Reshaping a nanobody against a DUF4258 protein

The starting design is a nanobody that sits against the strands of a DUF4258 domain-containing protein from an unclassified Candidatus Bathyarchaeota archaeon.

Target: MKPVFYSKTARGHIVFYGFPIEVLEDSIGTEKWIKIKENTYKIEFLRGGAVFTVKFAEYPDYIFVISLHKTTSKKKIKELRRRLMEGRGENCG

Starting nanobody: QVQLQESGGGLVQAGGSLRLSCAASGNISGILVMGWYRQAPGKERELVAGITLVESTYYADSVKGRFTISRDNAKNTVYLQMNSLKPEDTAVYYCAVLDREGDDSDDFRHYWGQGTQVTVSS

The predicted pose of the binder on its target:
Amino acid sequence: MKPVFYSKTARGHIVFYGFPIEVLEDSIGTEKWIKIKENTYKIEFLRGGAVFTVKFAEYPDYIFVISLHKTTSKKKIKELRRRLMEGRGENCG
Amino acid sequence: QVQLQESGGGLVQAGGSLRLSCAASGNISGILVMGWYRQAPGKERELVAGITLVESTYYADSVKGRFTISRDNAKNTVYLQMNSLKPEDTAVYYCAVLDREGDDSDDFRHYWGQGTQVTVSS
Repeated sequence: MKPVFYSKTARGHIVFYGFPIEVLEDSIGTEKWIKIKENTYKIEFLRGGAVFTVKFAEYPDYIFVISLHKTTSKKKIKELRRRLMEGRGENCG
Repeated sequence: QVQLQESGGGLVQAGGSLRLSCAASGNISGILVMGWYRQAPGKERELVAGITLVESTYYADSVKGRFTISRDNAKNTVYLQMNSLKPEDTAVYYCAVLDREGDDSDDFRHYWGQGTQVTVSS
């Protein structure tokens, strides 16, 4: 995988949430990338009862993580579970 | 626009050391990443080392333990200390920076130096 650099804000959120950096980088490699604009993408995934959103820029030689956000919104969690089930054909509980 | 001024390249014997410097100037909004790349004849350009604003670092496996990247934020300058040089390190070394376009923007732009030759003789 390309090296990953973190913005000051994203690094602060990683520390604040106690989020394992290895899991974040694995998620960038495995989750579907949603294009926001030129070179800029996001991923969304479920972990520990929350939805995490990672926004990043992708370049030929590295990835720059712009932000990491967490939400425990039940509505957002339900919507994401349904979207992931449609993409994978798995039953989401 | 950001201008990059590289220095420190040259010819050195195997086992020797060189220190590269790259000073950024001009309309700097906030340099997020500074890095050194190299390109040897017939090879693709590779990222050798990178450093963020909060001094988190990356090194390519081929240079770990021999090269050290650092930055001086007051001078917007990045350095690459290259020790225990090998003939395989012979390349043109490029400084590059990722700068934020405008305040509070998620738009970023790369700026590149012209490159400096490093030649390591056997």

Residues are numbered sequentially along each chain, without an antibody numbering scheme. Every structure here is computed, and every rise, fall or tie is an estimate rather than a measurement.

The nanobody's Leu32 and Val33 (CDR1), Leu47 (framework), and Thr52 and Tyr58 (CDR2) together cover the target's Pro3, Phe5 and Phe64. Val54 in CDR2 rests on target Lys8, while framework Tyr37 and Arg45 meet target Asp61. From CDR3, Leu98, Phe108 and His110 lie over the target's Tyr59, Tyr62, Phe64 and Ile66, and Asp106 and Asp107 pair with its Lys55 and Lys37. Each candidate makes its swaps in the best design so far and is compared with it.

1. Q: What does His110Met do in CDR3? A: The candidate ranks far lower, with no reliable binding pose. His110 lies against target Tyr59 and Tyr62 and hydrogen-bonds to the latter. Methionine has neither the ring nor the polar nitrogens, which suggests that one or both matter here.

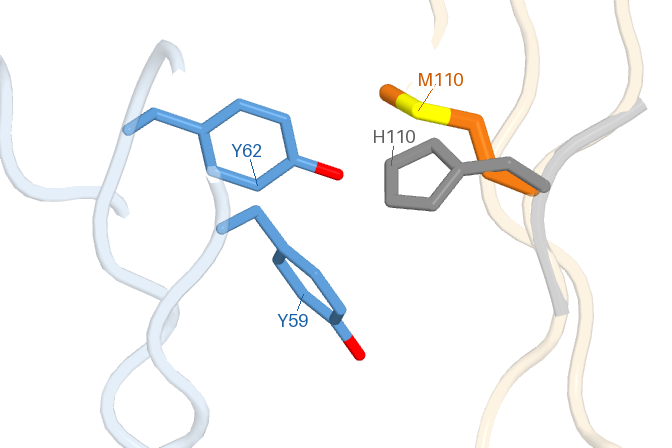
His110Met is laid onto the earlier pose by target Tyr59 and Tyr62, with the old side chain gray, the new one orange and target residues blue. Here and below, any dashes link polar atoms that lie close in one sampled model; the text counts only contacts that most of the models share.

2. Q: How does Tyr58Thr/Phe108Trp fare? A: It ranks far lower, and its placement becomes uncertain. Tyr58 covers target Pro3 and Phe5, and Phe108 meets target Phe64 and Ile66. Threonine may be too short and tryptophan too bulky, but the pair cannot tell us which is responsible.

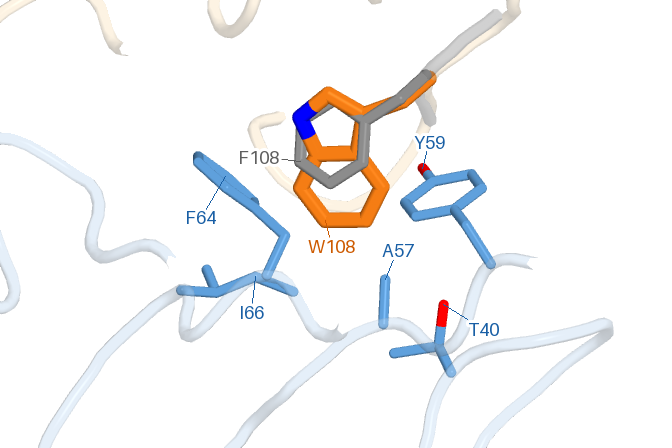
Phe108Trp is shown with target Thr40, Ala57, Tyr59, Phe64 and Ile66.

3. Q: What about Ser56Asp/Leu98Val? A: This ranks far lower, without a dependable pose. Ser56 in CDR2 only grazes target Arg11, whereas Leu98 nestles among target Tyr59, Tyr62 and Phe64. The shorter valine may not reach those rings, though the new aspartate could also contribute.

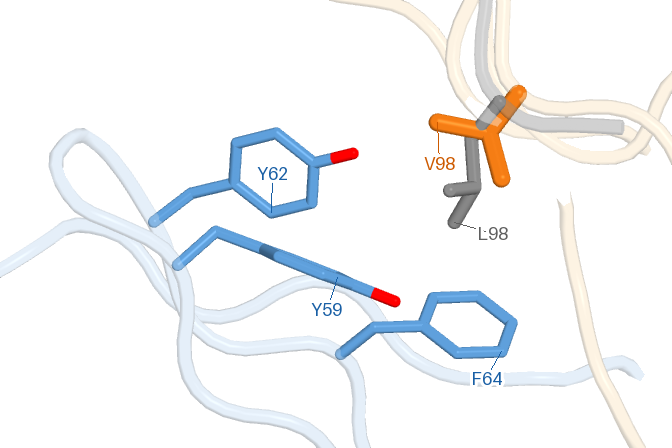
Leu98Val is laid onto the earlier pose by target Tyr59, Tyr62 and Phe64.

4. Q: Where does Leu32Tyr/Tyr58Val land? A: Far lower, with no trustworthy arrangement of the complex. Tyrosine adds bulk where Leu32 meets target Phe64, and valine removes the ring over target Pro3 and Phe5. Losing that ring is common to this candidate and candidate 2, but both carry a second swap.

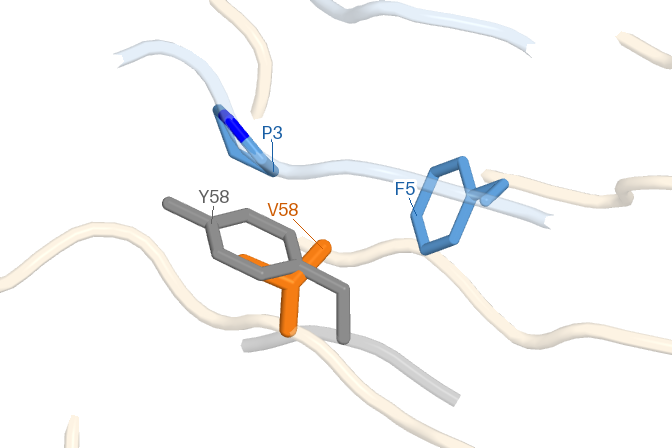
Tyr58Val is shown with target Pro3 and Phe5.

5. Q: What follows from Gly50Phe/Asp106Glu? A: The design ranks far lower and has no settled pose. Gly50 in CDR2 just brushes target Phe5, perhaps leaving no room for a ring. Asp106 forms a salt bridge with target Lys55 and a backbone hydrogen bond to target Lys37. Glutamate keeps the charge but lengthens the reach, so either swap could disturb the fit.

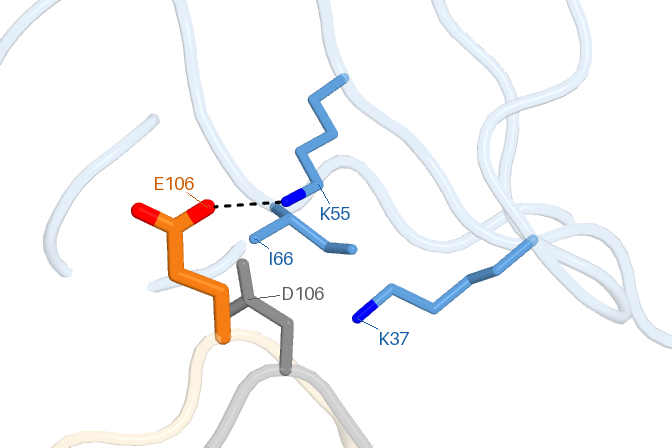
Asp106Glu is shown with target Lys37, Lys55 and Ile66.

6. Q: And Ser56Phe/Asp106Gln? A: It ranks far lower, although it retains a pose. Position 56 trades a glancing contact with target Arg11 for equally faint ones with target Val4 and Phe5. Gln106 keeps the backbone bond to target Lys37, but the salt bridge to target Lys55 becomes a hydrogen bond. Lost charge is a plausible cost, though it is not tested alone.

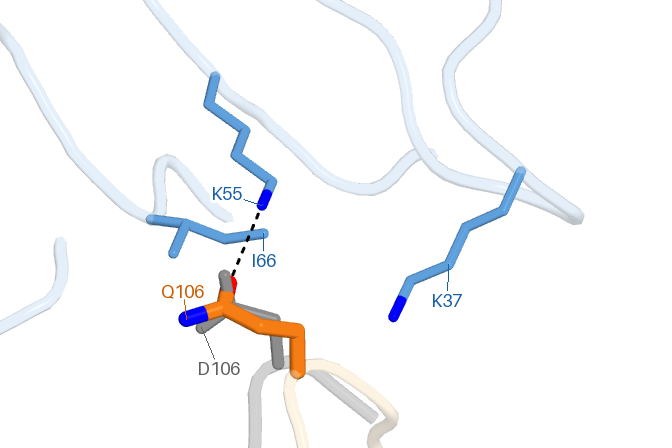
Asp106Gln is shown with target Lys37, Lys55 and Ile66.

7. Q: How does CDR3 respond to Leu98Glu/Asp107Pro? A: The candidate ranks far lower, and the prediction cannot place it with confidence. Glutamate puts a charge where leucine meets target Tyr59, Tyr62 and Phe64. Proline gives up Asp107's salt bridge to target Lys37 and constrains the backbone. Either could account for the fall.

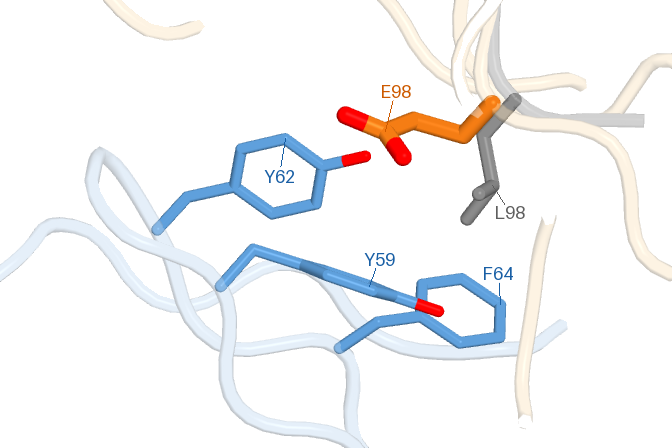
Leu98Glu is laid onto the earlier pose by target Tyr59, Tyr62 and Phe64.

8. Q: What comes of Thr52Ser/Phe108Ile? A: Another design that ranks far lower and lacks a reliable pose. Serine drops a methyl group where Thr52 touches target Phe5, and isoleucine replaces the ring against target Phe64 and Ile66. Both swaps look mild, yet together they may leave too poor a fit.

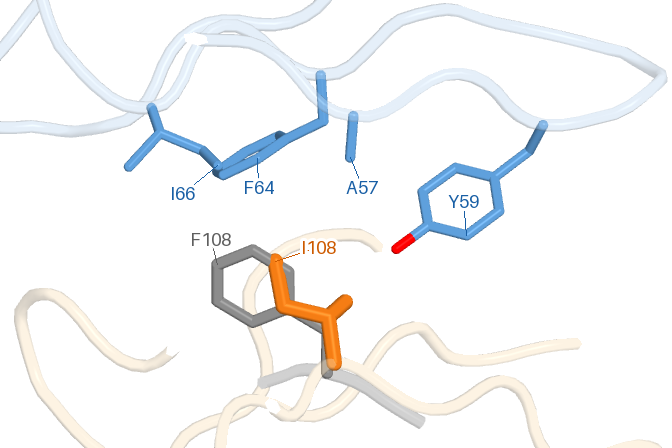
Phe108Ile is shown with target Ala57, Tyr59, Phe64 and Ile66.

9. Q: What happens with Leu32Gly/Leu98Ser? A: It ranks lower. Gly32 hardly reaches target Phe64, and Ser98 keeps only a trace of contact with target Tyr62 in place of leucine's broad cover of the rings. Nearby, the nanobody's Asp106 takes up contact with target Ile66 as Phe108 loses it. The pose survives, but thinner hydrophobic packing probably explains the drop.

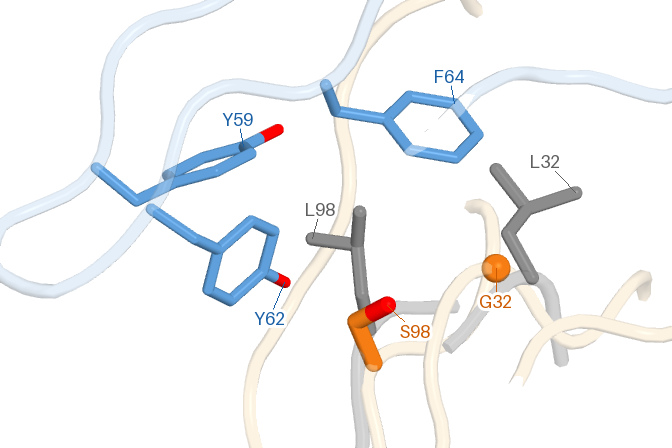
Leu98Ser and Leu32Gly are shown with target Tyr59, Tyr62 and Phe64.

10. Q: What does Leu98Glu do by itself? A: It ranks far lower, with no dependable pose, so this swap needs no help from the proline of candidate 7. Burying a carboxylate among target Tyr59, Tyr62 and Phe64 is probably costly. That would also fit the milder fall of the candidate with a small, neutral serine here.

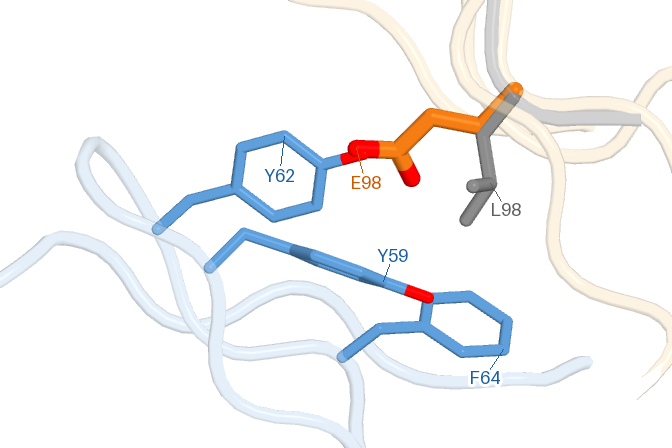
Leu98Glu is laid onto the earlier pose beside target Tyr59, Tyr62 and Phe64.

11. Q: What is the effect of Ile28Thr in CDR1? A: The candidate ranks higher and becomes the best design so far. Neither isoleucine nor threonine makes lasting contact with the target, so the contacts at this position do not explain the gain. Thr28 is carried forward. In this design's model, the nanobody's Ser56 hydrogen-bonds to target Arg11, and Phe108 also reaches target Ala57.

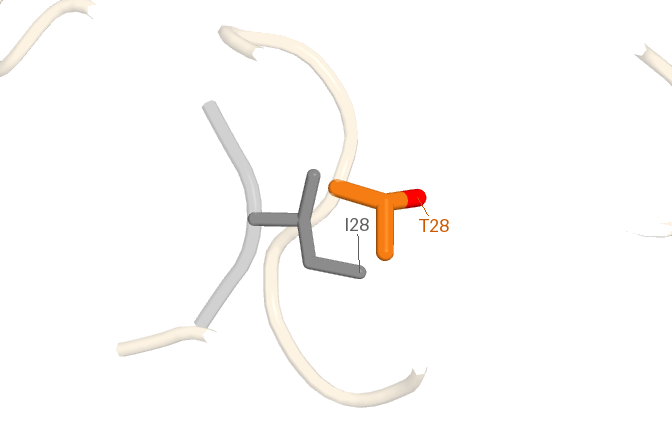
Ile28Thr is shown, with no target residue close enough to be drawn.

12. Q: How does Ser105Asp/Phe108Leu compare? A: It ranks higher, and both CDR3 swaps are carried forward in the new best design so far. Ser105 has no lasting target contact, but Asp105 forms a salt bridge with target Lys55 and rests on target Ile66. Leu108 keeps Ile66 while giving up target Ala57 and Phe64. The nanobody's Asp106 adds packing and a salt bridge with target Lys37, and Leu47 now touches target Asp61. Better charge pairing is a reasonable explanation, but neither swap can take the credit alone.

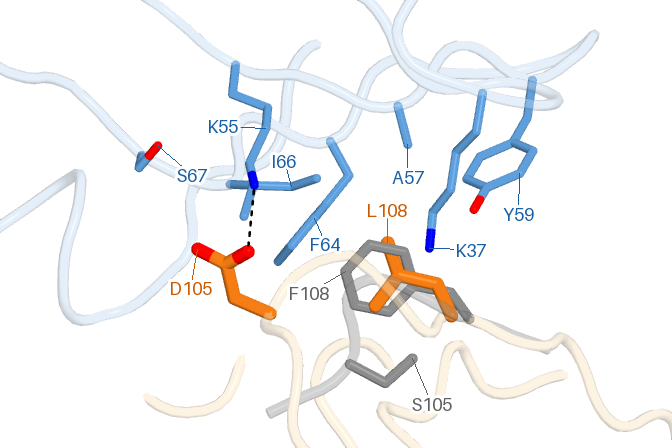
Phe108Leu and Ser105Asp are shown with target Lys37, Lys55, Ala57, Tyr59, Phe64, Ile66 and Ser67.

13. Q: What does Leu53Ser/Ser56Thr do in CDR2? A: It ranks about the same, so neither swap is kept. Position 53 has no sustained target contact before or after. Ser56's hydrogen bond to target Arg11 fades to a light touch with threonine, at no evident cost.

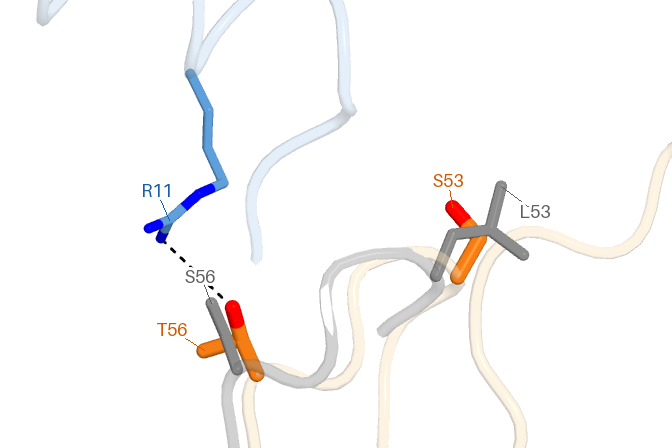
Ser56Thr and Leu53Ser are shown with target Arg11.

14. Q: What about Leu98Ile/Asp105Phe? A: This ranks far lower, and the pose becomes uncertain. Phenylalanine removes the charge paired with target Lys55 and adds bulk beside target Ile66. Isoleucine branches closer to the backbone than leucine and may fit target Tyr59, Tyr62 and Phe64 less well. The two effects cannot be separated.

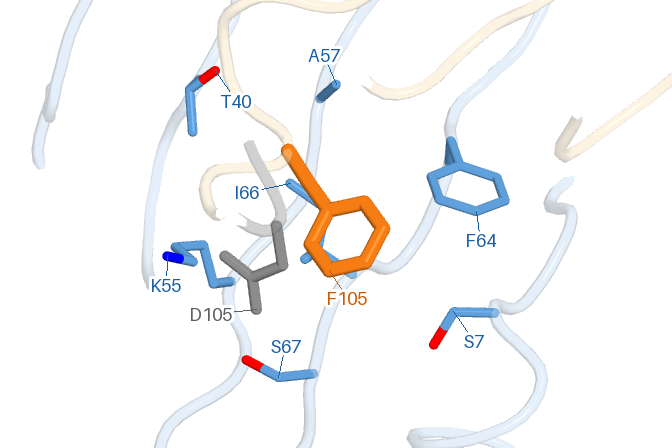
Asp105Phe is laid onto the earlier pose by target Ser7, Thr40, Lys55, Ala57, Phe64, Ile66 and Ser67.

15. Q: How does Thr52Asp fare? A: The ranking is essentially unchanged, and Thr52 stays. Aspartate keeps the contact with target Phe5 and adds a salt bridge to target Arg11. The cost of stripping water from the charges may offset their attraction, so an extra salt bridge need not improve a design.

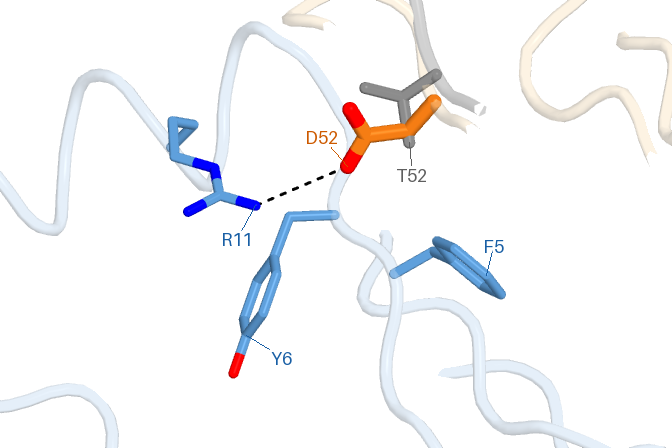
Thr52Asp is shown with target Phe5, Tyr6 and Arg11.

16. Q: What does Ser56Thr do alone? A: It ranks level with the best design so far and is not kept. As in candidate 13, the hydrogen bond to target Arg11 gives way to a faint contact, suggesting that this bond contributes little.

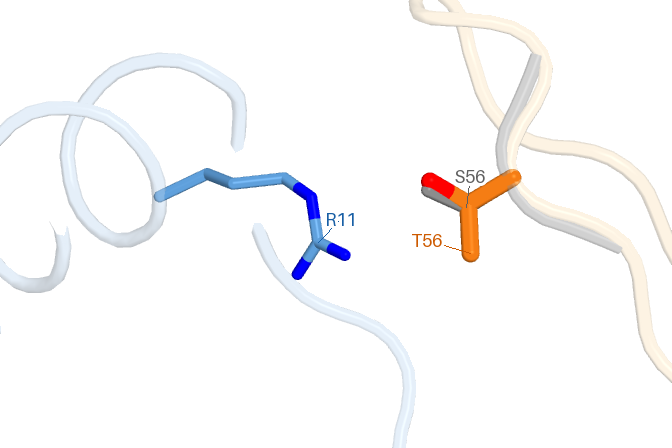
Ser56Thr is shown with target Arg11.

17. Q: And Leu53Ser alone? A: It makes no real difference, and Leu53 remains. Neither side chain holds on to the target. With candidate 16, this indicates that candidate 13 does not hide a gain cancelled by a loss.

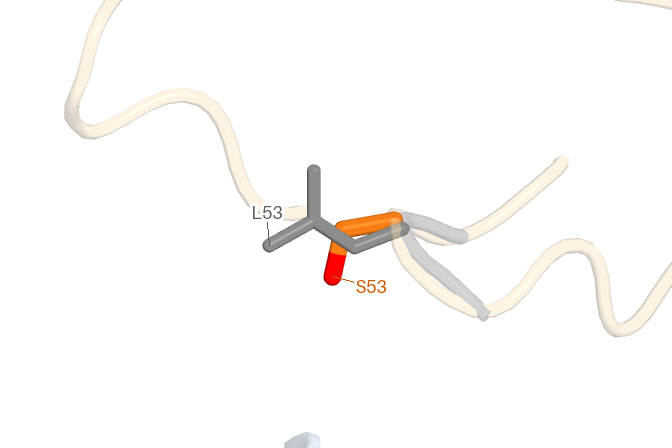
Leu53Ser is shown, with no target residue near enough to appear.

18. Q: What comes of Glu55Gly in CDR2? A: The candidate ranks about equal and is not adopted. Position 55 has no persistent target contact in either form, which probably explains why its charge can go.

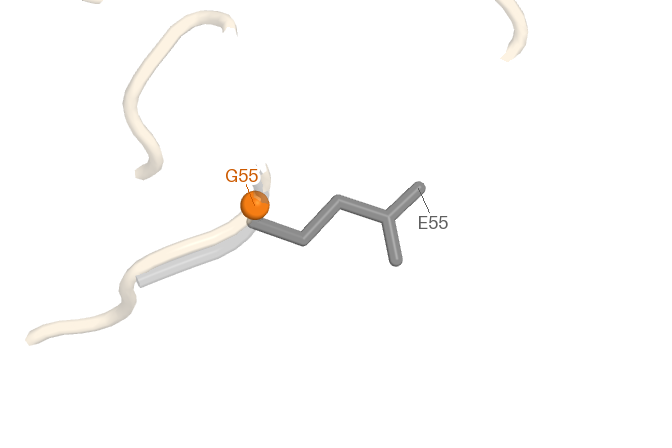
Glu55Gly is shown, with no target residue close enough to be drawn.

The overall best is candidate 12, carrying Ile28Thr/Ser105Asp/Phe108Leu. It ranks far higher than the starting design, and its interface is predicted with confidence.

Final nanobody: QVQLQESGGGLVQAGGSLRLSCAASGNTSGILVMGWYRQAPGKERELVAGITLVESTYYADSVKGRFTISRDNAKNTVYLQMNSLKPEDTAVYYCAVLDREGDDDDDLRHYWGQGTQVTVSS

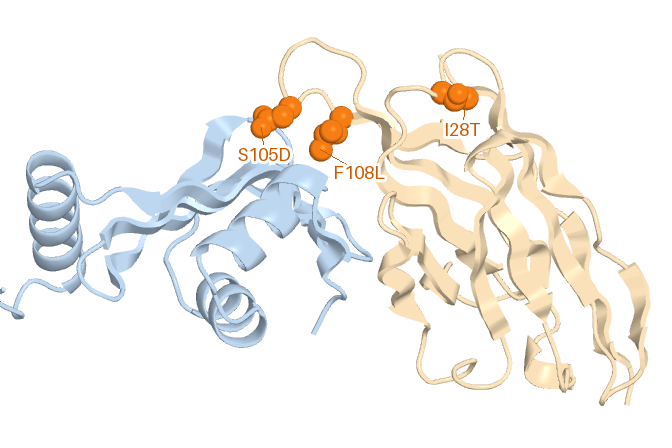
The final complex is shown with the target pale blue, the nanobody pale orange and the side chains that differ from the start as orange spheres.

So what does this target want? The predictions favor close, uncharged packing over its aromatic patch of Tyr59, Tyr62 and Phe64. The nanobody supplies Leu98 and the hydrogen-bonding ring of His110, the positions with the clearest single-swap evidence. Leu32, Val33, Leu47 and Tyr58 extend the cover across target Phe64, Phe5 and Pro3, and Leu108 meets target Ile66. Beside this patch, the predictions favor short acidic side chains, with Asp105, Asp106 and Asp107 facing target Lys55 and Lys37. Thr28 is favored too, without any steady contact.

The swaps to avoid are glutamate at nanobody position 98 and methionine at 110. Paired swaps also caution, less directly, against shrinking Leu98 or Tyr58, adding rings at 32 or 50, or removing the CDR3 charges. The predictions leave more freedom in CDR2, where Asp52, Ser53, Gly55 and Thr56 are each tolerated, and gaining or losing a bond to target Arg11 changes little.